# Replacements in a minibinder against a Thalassotalea DUF2846 domain-containing protein

Target, a DUF2846 domain-containing protein from Thalassotalea: MKLTKPLAIALFGFMPFVSFADDNSEQATAQAAELSNQCGVVSIYKRPPENKNIYWVNINTVDGVPVGSGSHTFQLSPGLHKIKVVEQITDSYFTRRRGKMLNYKVFEINVEPNKKYYLGAKYLRKHRSKLTTGEYWEPIIWKTSDRDCEI

Starting minibinder: GDDDDGDNILSRLPLLRKLGADAHMRGPRFQKRPLARKRRQARKLQANIRENARIGVDPKVLAIDREILAAIRANIRRQAQ

Structure prediction before any mutation:
């Protein structure tokens, strides 16, 4: 009876001790944090060129997390991010049809260090009747500029 | 300028969640920040965590954000001594 505890732990102990010996996730996370001293910037705070059918967007989530009220510019680590956005098209003929409908889209962006990306909604006029599928618009980067990003 | 680029704690959150609270606290921008501004950051972050909890944001995200808030508050307490 007194042997069951050590042997049972030893059987499952291989798993915990292997986990202890081979678990470099904390060290890798610390090194990734050191190497990730860089950032880029994403913004919705610049008037898009409406004469090119590019309109404002609002950001709903960044990497699946809701943004705070009034936030329009974000610092992001280099690499891929998913940004959920919704168009703010103000073409009066279109807005009468769309009303208050919200067609969210997820936009994937590969962020480079010290770049600032300006998001917008490309209005696809030939698809303006395709409201429920959201085919009337797509999220785009309409401007990229150099911007020092400091942590 | 500076109102565009993450002087707002909420603009920094996506980056801070990946780097951790210590990365934010080590930066010269935070270390030089006046106590009143750090307190404003803490209040804004707390309000955001409360709203995100109310709408059902992933508990792992809330836990990370609470760790960031706790780190800011600990720094404020130390600076106020």

All structures and binding outcomes below were computed predictions, not measurements.

## The binder's N-terminal loop, first helix and outlying sites

Step 1 introduced p.Asn75Glu in binder helix 5, where the asparagine had no consistent target contact. The variant was a far poorer predicted binder than its parent, the starting design, and could not be placed reliably on the target. The contacts did not explain this.

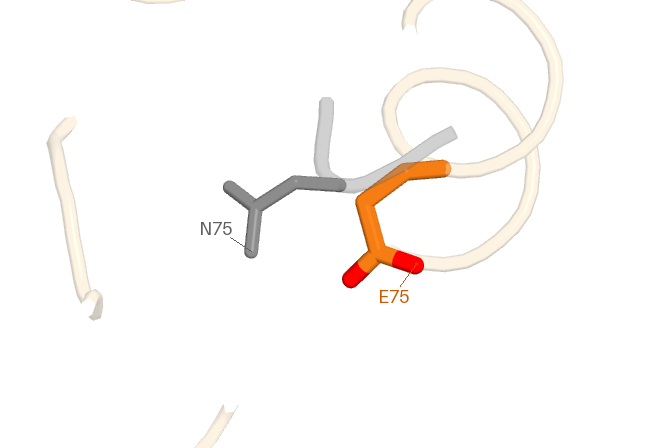
The p.Asn75Glu variant overlaid on the parent's pose, old side chain gray and new orange, with no target residue (blue in other close-ups) near enough to draw. Each close-up shows one of several predicted models, with close polar atoms joined by dashes; the description keeps to bonds found in a majority of the models.

Step 2 paired p.Asp4Thr with p.Arg29Val. Loop residue Asp4 had grazed target Tyr45, His72 and Thr73, while Arg29 in helix 3 formed a salt bridge with target Glu150. The pair gave a much poorer predicted binder. No dependable pose emerged, perhaps because valine cannot pair with a carboxylate, though neither replacement was tested alone.

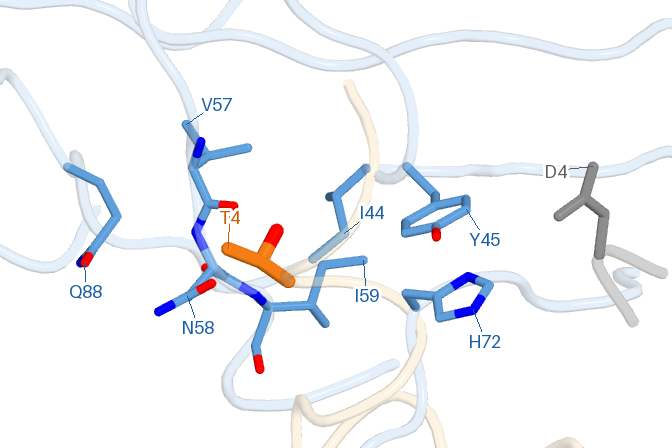
p.Asp4Thr overlaid on the parent's pose, with target residues including Tyr45 and His72.

Step 3 combined p.Asp4His, p.Asp5Gln and p.Ser11Gln. Both aspartates had brushed the target around Thr73. Ser11 in helix 1 hydrogen-bonded to that residue's backbone and, through its own backbone, to that of target Gln75. This was a far poorer predicted binder, with an uncertain placement. Lost negative charge or the lost serine hydroxyl could have contributed.

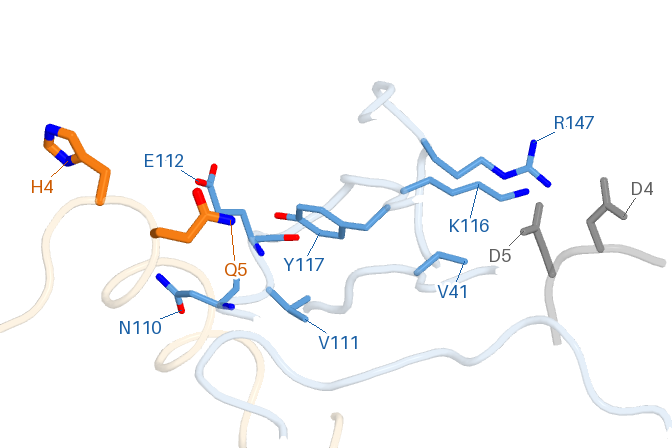
p.Asp5Gln and p.Asp4His overlaid on the parent's pose, near target Lys116, Tyr117 and Arg147.

Step 4 made p.Leu10His, p.Pro14Val and p.Val57Leu. In helix 1, Leu10 had rested on target Gly68 and Pro14 on target Val62 and Leu76; loop residue Val57 met target Pro66. A much poorer predicted binder resulted, without a settled pose. The compact proline ring may have suited its nonpolar patch, but its role was not isolated.

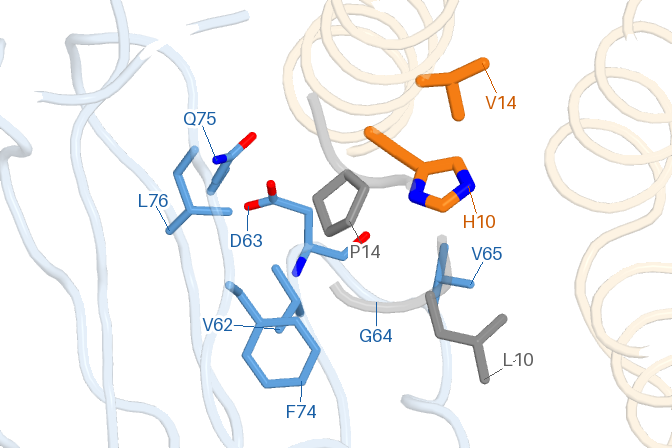
p.Leu10His and p.Pro14Val overlaid on the parent's pose, near target Val62, Phe74 and Leu76.

## Around target Pro66, Val67 and Gln75

Step 5 brought together p.Arg12Gly, p.Arg33Leu and p.Asn52His. Arg12 in helix 1 had lain against target Gln75, loop residue Arg33 had no regular partner, and Asn52 in helix 4 skimmed target Pro66. The variant was a far poorer predicted binder and lacked a reliable pose. Glycine might have loosened helix 1, among other possibilities.

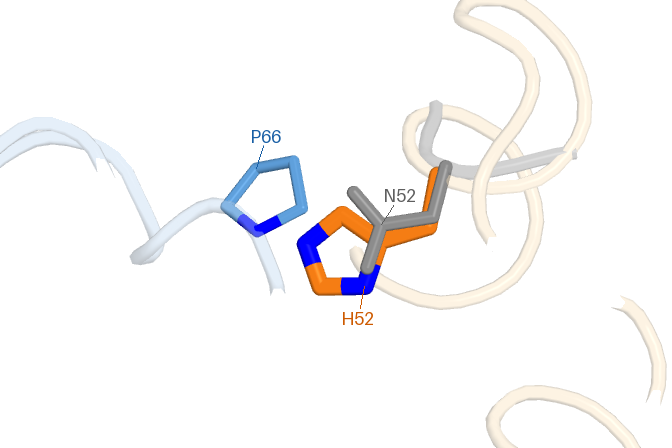
p.Asn52His overlaid on the parent's pose, beside target Pro66.

Step 6 tested p.Asn48His in helix 4, where the asparagine had only just reached target Gly68. This was a better predicted binder and became the parent. His48 lay against target Val67; binder Pro14 gained target Phe74, while binder Leu10 left target Gly68. The larger, flat imidazole probably offered the valine more packing surface than the amide had.

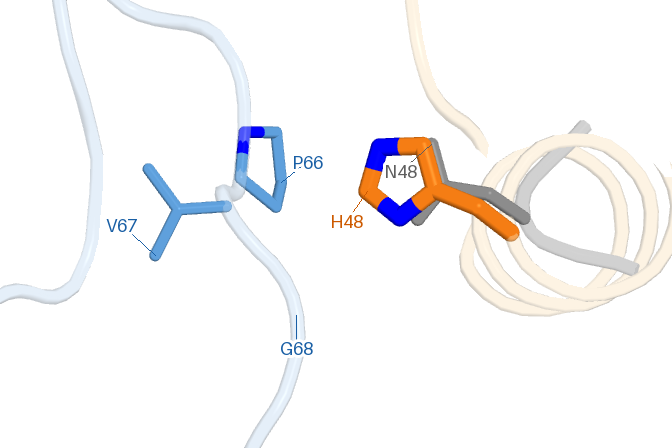
p.Asn48His with target Pro66, Val67 and Gly68.

Step 7 applied p.Leu15Pro, p.Leu19Gly and p.Ile55Ala. In helix 1, Leu15 had nestled against target Cys39, Gln75 and Ser77, and Leu19 against target Ile151; Ile55 in helix 4 covered target Pro66. The result was a much poorer predicted binder with no clear placement. All three removed nonpolar bulk, and proline and glycine may also have disrupted the helix.

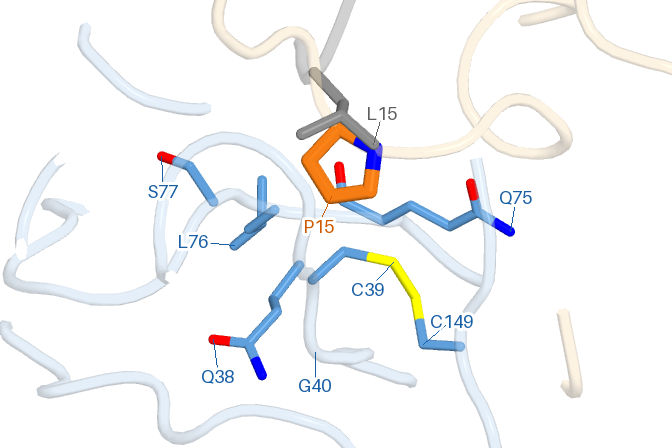
p.Leu15Pro overlaid on the parent's pose, near target Cys39, Gln75 and Ser77.

Step 8 comprised p.Leu10Lys, p.Val57Lys and p.Val61Trp. Binder Leu10 had lightly touched target Val67, Ser71 and Phe74, while binder Val57 and Val61 (helix 5) sat on target Pro66 and Val65, respectively. Together they made a far poorer predicted binder, whose pose was unresolved. Charged lysines and a bulky indole plausibly fitted this nonpolar loop badly.

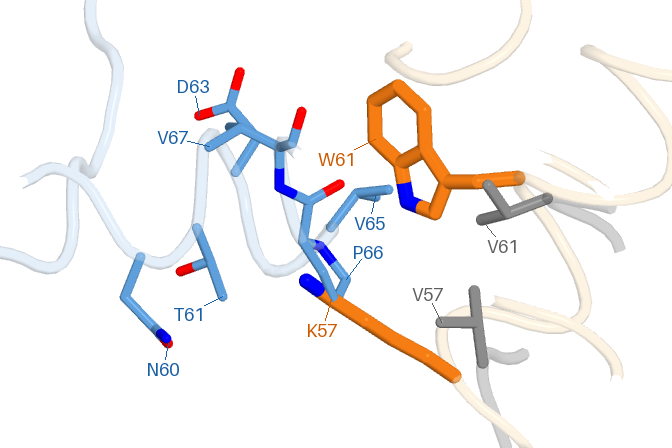
p.Val61Trp and p.Val57Lys overlaid on the parent's pose, near target Val65, Pro66 and Val67.

## Target Ile151 and the interface margins

Step 9 was p.Leu19Phe alone, at the helix 1 leucine that leaned on target Ile151. The variant was a poorer predicted binder. Phe19 reached target Ser36, Ser77 and Ile151, and binder Leu15 gained target Leu76, but binder Pro14 lost target Val62 and Phe74. The ring seemed to gain local contacts by tilting the helix off its nonpolar seat.

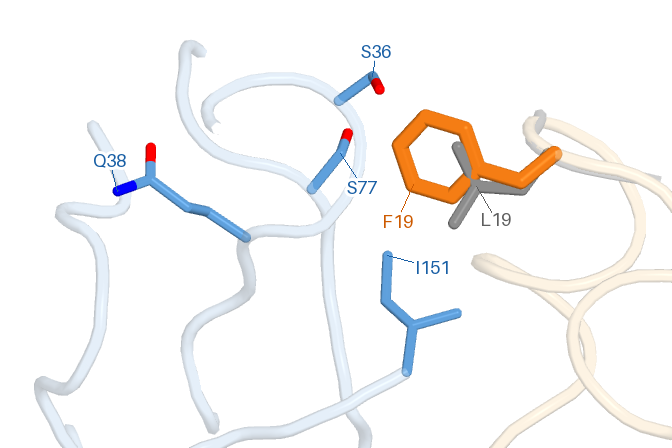
p.Leu19Phe with target Ser36, Gln38, Ser77 and Ile151.

Step 10 joined p.Leu15Met, p.Arg17Phe and p.His48Thr. Binder Leu15 had contacted target Cys39, Gln75 and Ser77, its helix neighbour Arg17 target Val65, and binder His48 target Val67. This produced a much poorer predicted binder that could not be positioned with confidence. Threonine may have undone the histidine's gain, although either helix 1 replacement could also have been responsible.

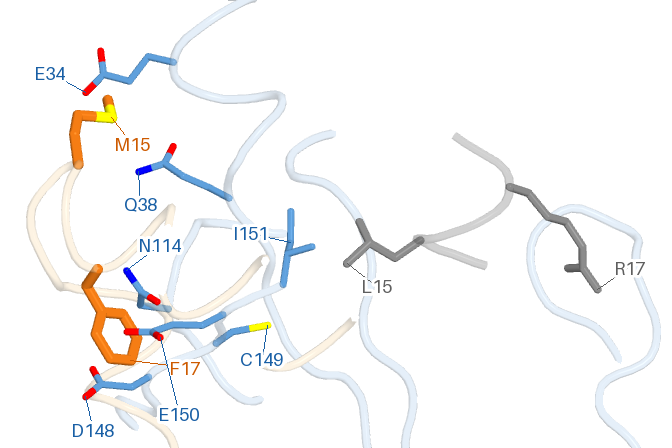
p.Leu15Met and p.Arg17Phe overlaid on the parent's pose, near target Gln38, Glu150 and Ile151.

Step 11 introduced p.Asp4Glu in the N-terminal loop, p.His24Leu in helix 2 and p.Glu67Arg in helix 5. None of the old residues had a lasting target contact in the parent. A better predicted binder emerged, and all three were carried forward. Glu4 grazed target Tyr45, Leu24 grazed target Ile151, and Arg67 found no partner. Binder Asn8 gained a hydrogen bond to target Ser71, and binder Leu15 a main-chain one with target Gln75, while binder Leu19 eased off target Ile151. Better seating of helix 1 was a plausible cause, attributable to no single replacement.

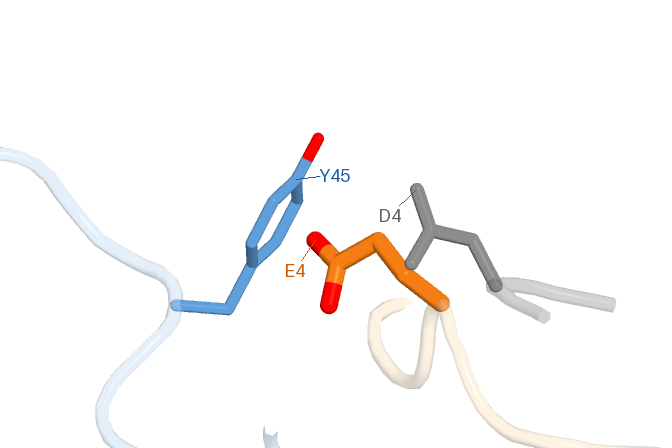
p.Asp4Glu with target Tyr45.

Step 12 combined p.Leu19Phe, p.Ile55Leu and p.Val61Leu. Binder Leu19 had skimmed target Leu35 and Ile151, while binder Ile55 and Val61 rested on target Pro66 and Val65. This was a far poorer predicted binder. The pose shifted: Phe19 met target Ser36, Leu61 kept target Val65, and Leu55 had no stable contact. Binder Asp2 lost its salt bridge to target Lys116, and binder Asn8 and Arg12 lost hydrogen bonds to target Ser71 and the Glu150 backbone. Since every side chain stayed hydrophobic, shape probably mattered.

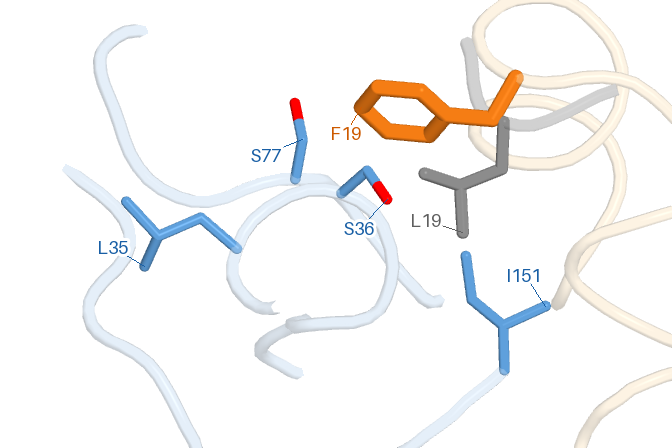
p.Leu19Phe with target Leu35, Ser36, Ser77 and Ile151.

Step 13 made p.Met25Leu in helix 2 and p.Gln41Ile in helix 4, neither site being in regular contact with the target. The variant was a better predicted binder and became the parent. The new residues also stayed off the interface, and binder Arg12 lost its hydrogen bond to the target Glu150 backbone. The contacts offered no explanation; an effect on the binder's own fold was possible.

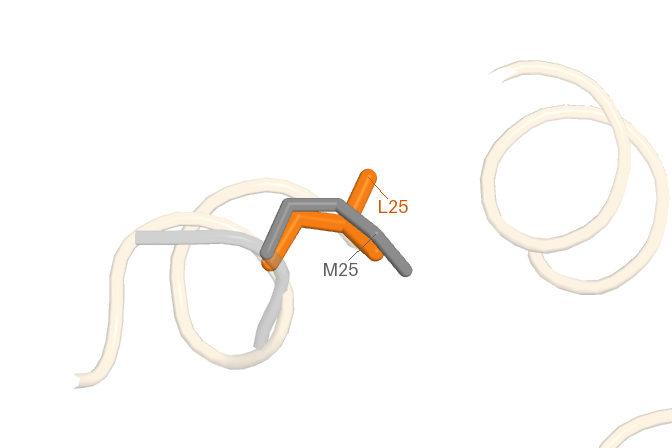
p.Met25Leu, with no target residue close enough to draw.

## Binder helix 1 and its flanking contacts

Step 14 tested p.Leu10Val, at a leucine in glancing contact with target Val67, Ser71 and Phe74. It gave a comparable predicted binder, so the parent stayed. Valine brushed the same residues, suggesting that this loose contact did not need leucine's length.

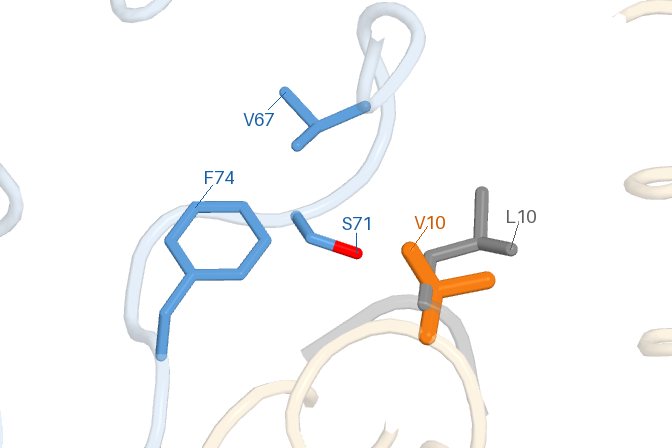
p.Leu10Val with target Val67, Ser71 and Phe74.

Step 15 introduced p.Leu19His, where the leucine now lay against target Gln38. A poorer predicted binder resulted. His19 held no consistent contact. Binder Leu15 gained target Leu76 but lost its main-chain bond with target Gln75, and binder Pro14 and Arg29 lost packing against target Val62 and Glu150, respectively. As with phenylalanine, a ring here appeared to unsettle helix 1.

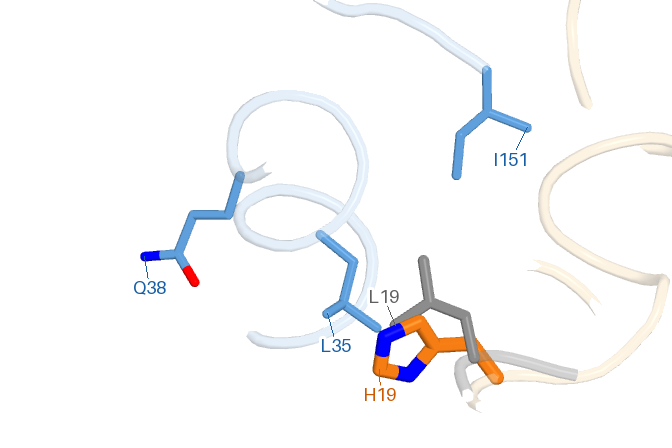
p.Leu19His with target Leu35, Gln38 and Ile151.

Step 16 isolated p.Ser11Gln, at the serine hydrogen-bonded to the backbones of target Thr73 and Gln75. The variant was about as good a predicted binder as the parent and was not kept. Gln11 leaned on target Thr73 and retained the main-chain bond with Gln75. Binder Asp3 gained hydrogen bonds to target Ser43 and Thr73, and binder Arg12 met target Ile151, while binder Asn8 and Leu15 lost their bonds to target Ser71 and Gln75. Gains and losses apparently balanced, so this replacement alone was unlikely to explain step 3, although the parent differed.

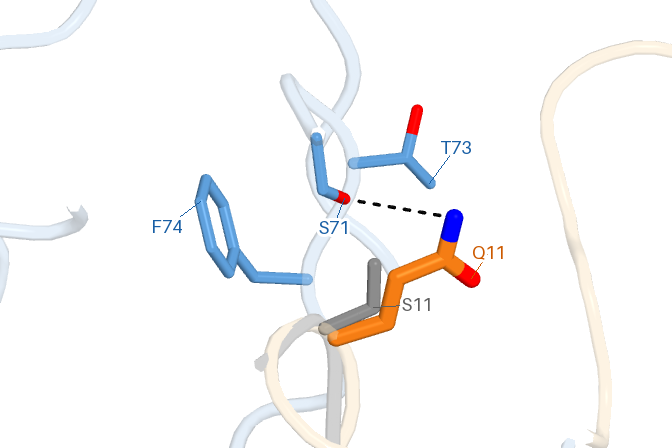
p.Ser11Gln with target Ser71, Thr73 and Phe74.

Step 17 grouped p.Arg26Leu, p.Ile55Val and p.Val57Phe. Arg26 in helix 2 had faintly touched target Gln31, and binder Ile55 and Val57 both pressed on target Pro66. The outcome was a much poorer predicted binder without a trustworthy pose. Shrinking one partner of the proline while enlarging the other may have spoiled the fit.

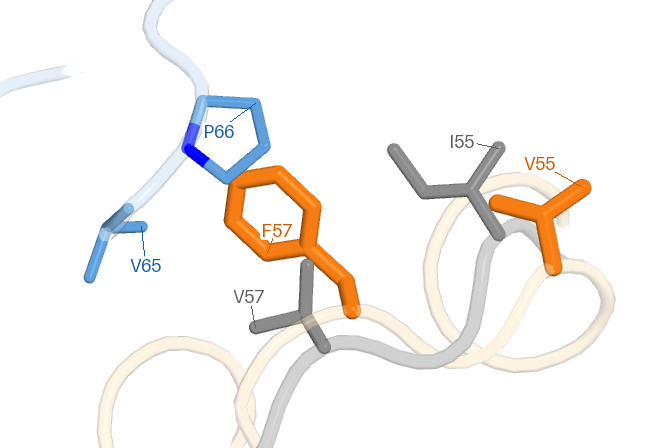
p.Val57Phe and p.Ile55Val overlaid on the parent's pose, beside target Val65 and Pro66.

Step 18 placed p.Leu10Tyr, p.Ser11Leu and p.Leu15Tyr in helix 1. Leu10 had grazed target Val67, Ser71 and Phe74, and Ser11 had bonded to target Thr73 and Gln75. Leu15 had sat among target Cys39, Gln75, Ser77 and Ile151, with a main-chain bond to Gln75. This was a far poorer predicted binder, and its placement was doubtful. The added bulk could have held the helix away from the target strand.

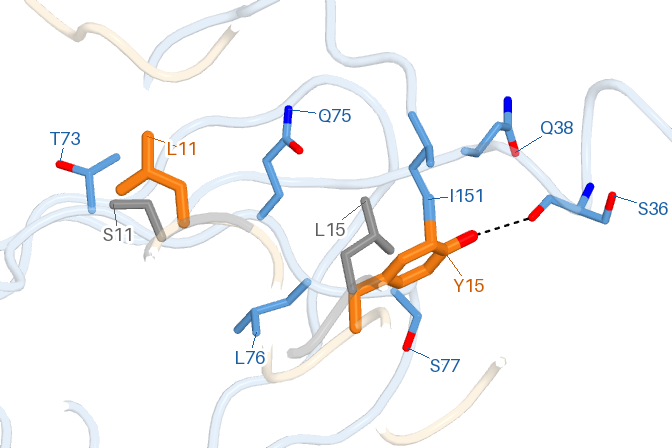
p.Leu15Tyr and p.Ser11Leu with target residues including Thr73, Gln75, Ser77 and Ile151.

Step 19 made p.Leu15Asp alone, at that same leucine among target Cys39, Gln75, Ser77 and Ile151. It yielded a far poorer predicted binder with no reliable pose. A short carboxylate probably could neither fill the leucine's space nor repay the cost of shedding water.

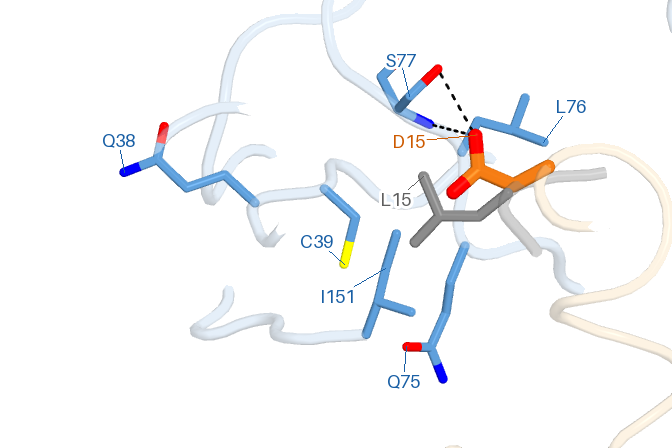
p.Leu15Asp with target Gln38, Cys39, Gln75, Leu76, Ser77 and Ile151.

## The whole interface

The best design came from step 13 and was a far better predicted binder than the start, with a confidently modelled interface. It carried p.Asp4Glu, p.His24Leu, p.Met25Leu, p.Gln41Ile, p.Asn48His and p.Glu67Arg.

Final sequence: GDDEDGDNILSRLPLLRKLGADALLRGPRFQKRPLARKRRIARKLQAHIRENARIGVDPKVLAIDRRILAAIRANIRRQAQ

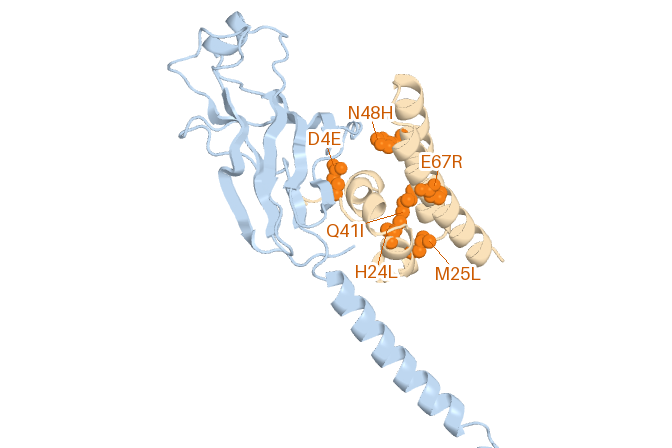
The final complex, with the target pale blue, the binder pale orange and side chains differing from the start as orange spheres.

The predictions favored binder helix 1 seated against the target strand from Thr73 to Leu76. Binder Pro14 covered target Val62, Phe74 and Leu76, and binder positions 11 and 15 made main-chain bonds with target Gln75. Single replacements supported leucine at binder positions 15 and 19, whereas position 10 accepted valine and position 11 glutamine.

On the target's Val65 to Val67 loop, the predictions favored histidine over asparagine at binder position 48, the only gain traced to one replacement. They also favored keeping the binder's branched, nonpolar Ile55, Val57 and Val61 there, along with Arg17, and binder Arg29 opposite target Glu150, though this evidence, like that for Pro14, came from combined replacements. Binder Asp3 and Asn8 added untested polar links to target Lys116 and Ser71.

The predictions disfavored aspartate at binder position 15, rings at 19, glutamate at 75 despite its lack of contacts, and reshaping several packed side chains at once. Every predicted gain came from sites that had touched the target lightly or not at all, with the central side chains left intact.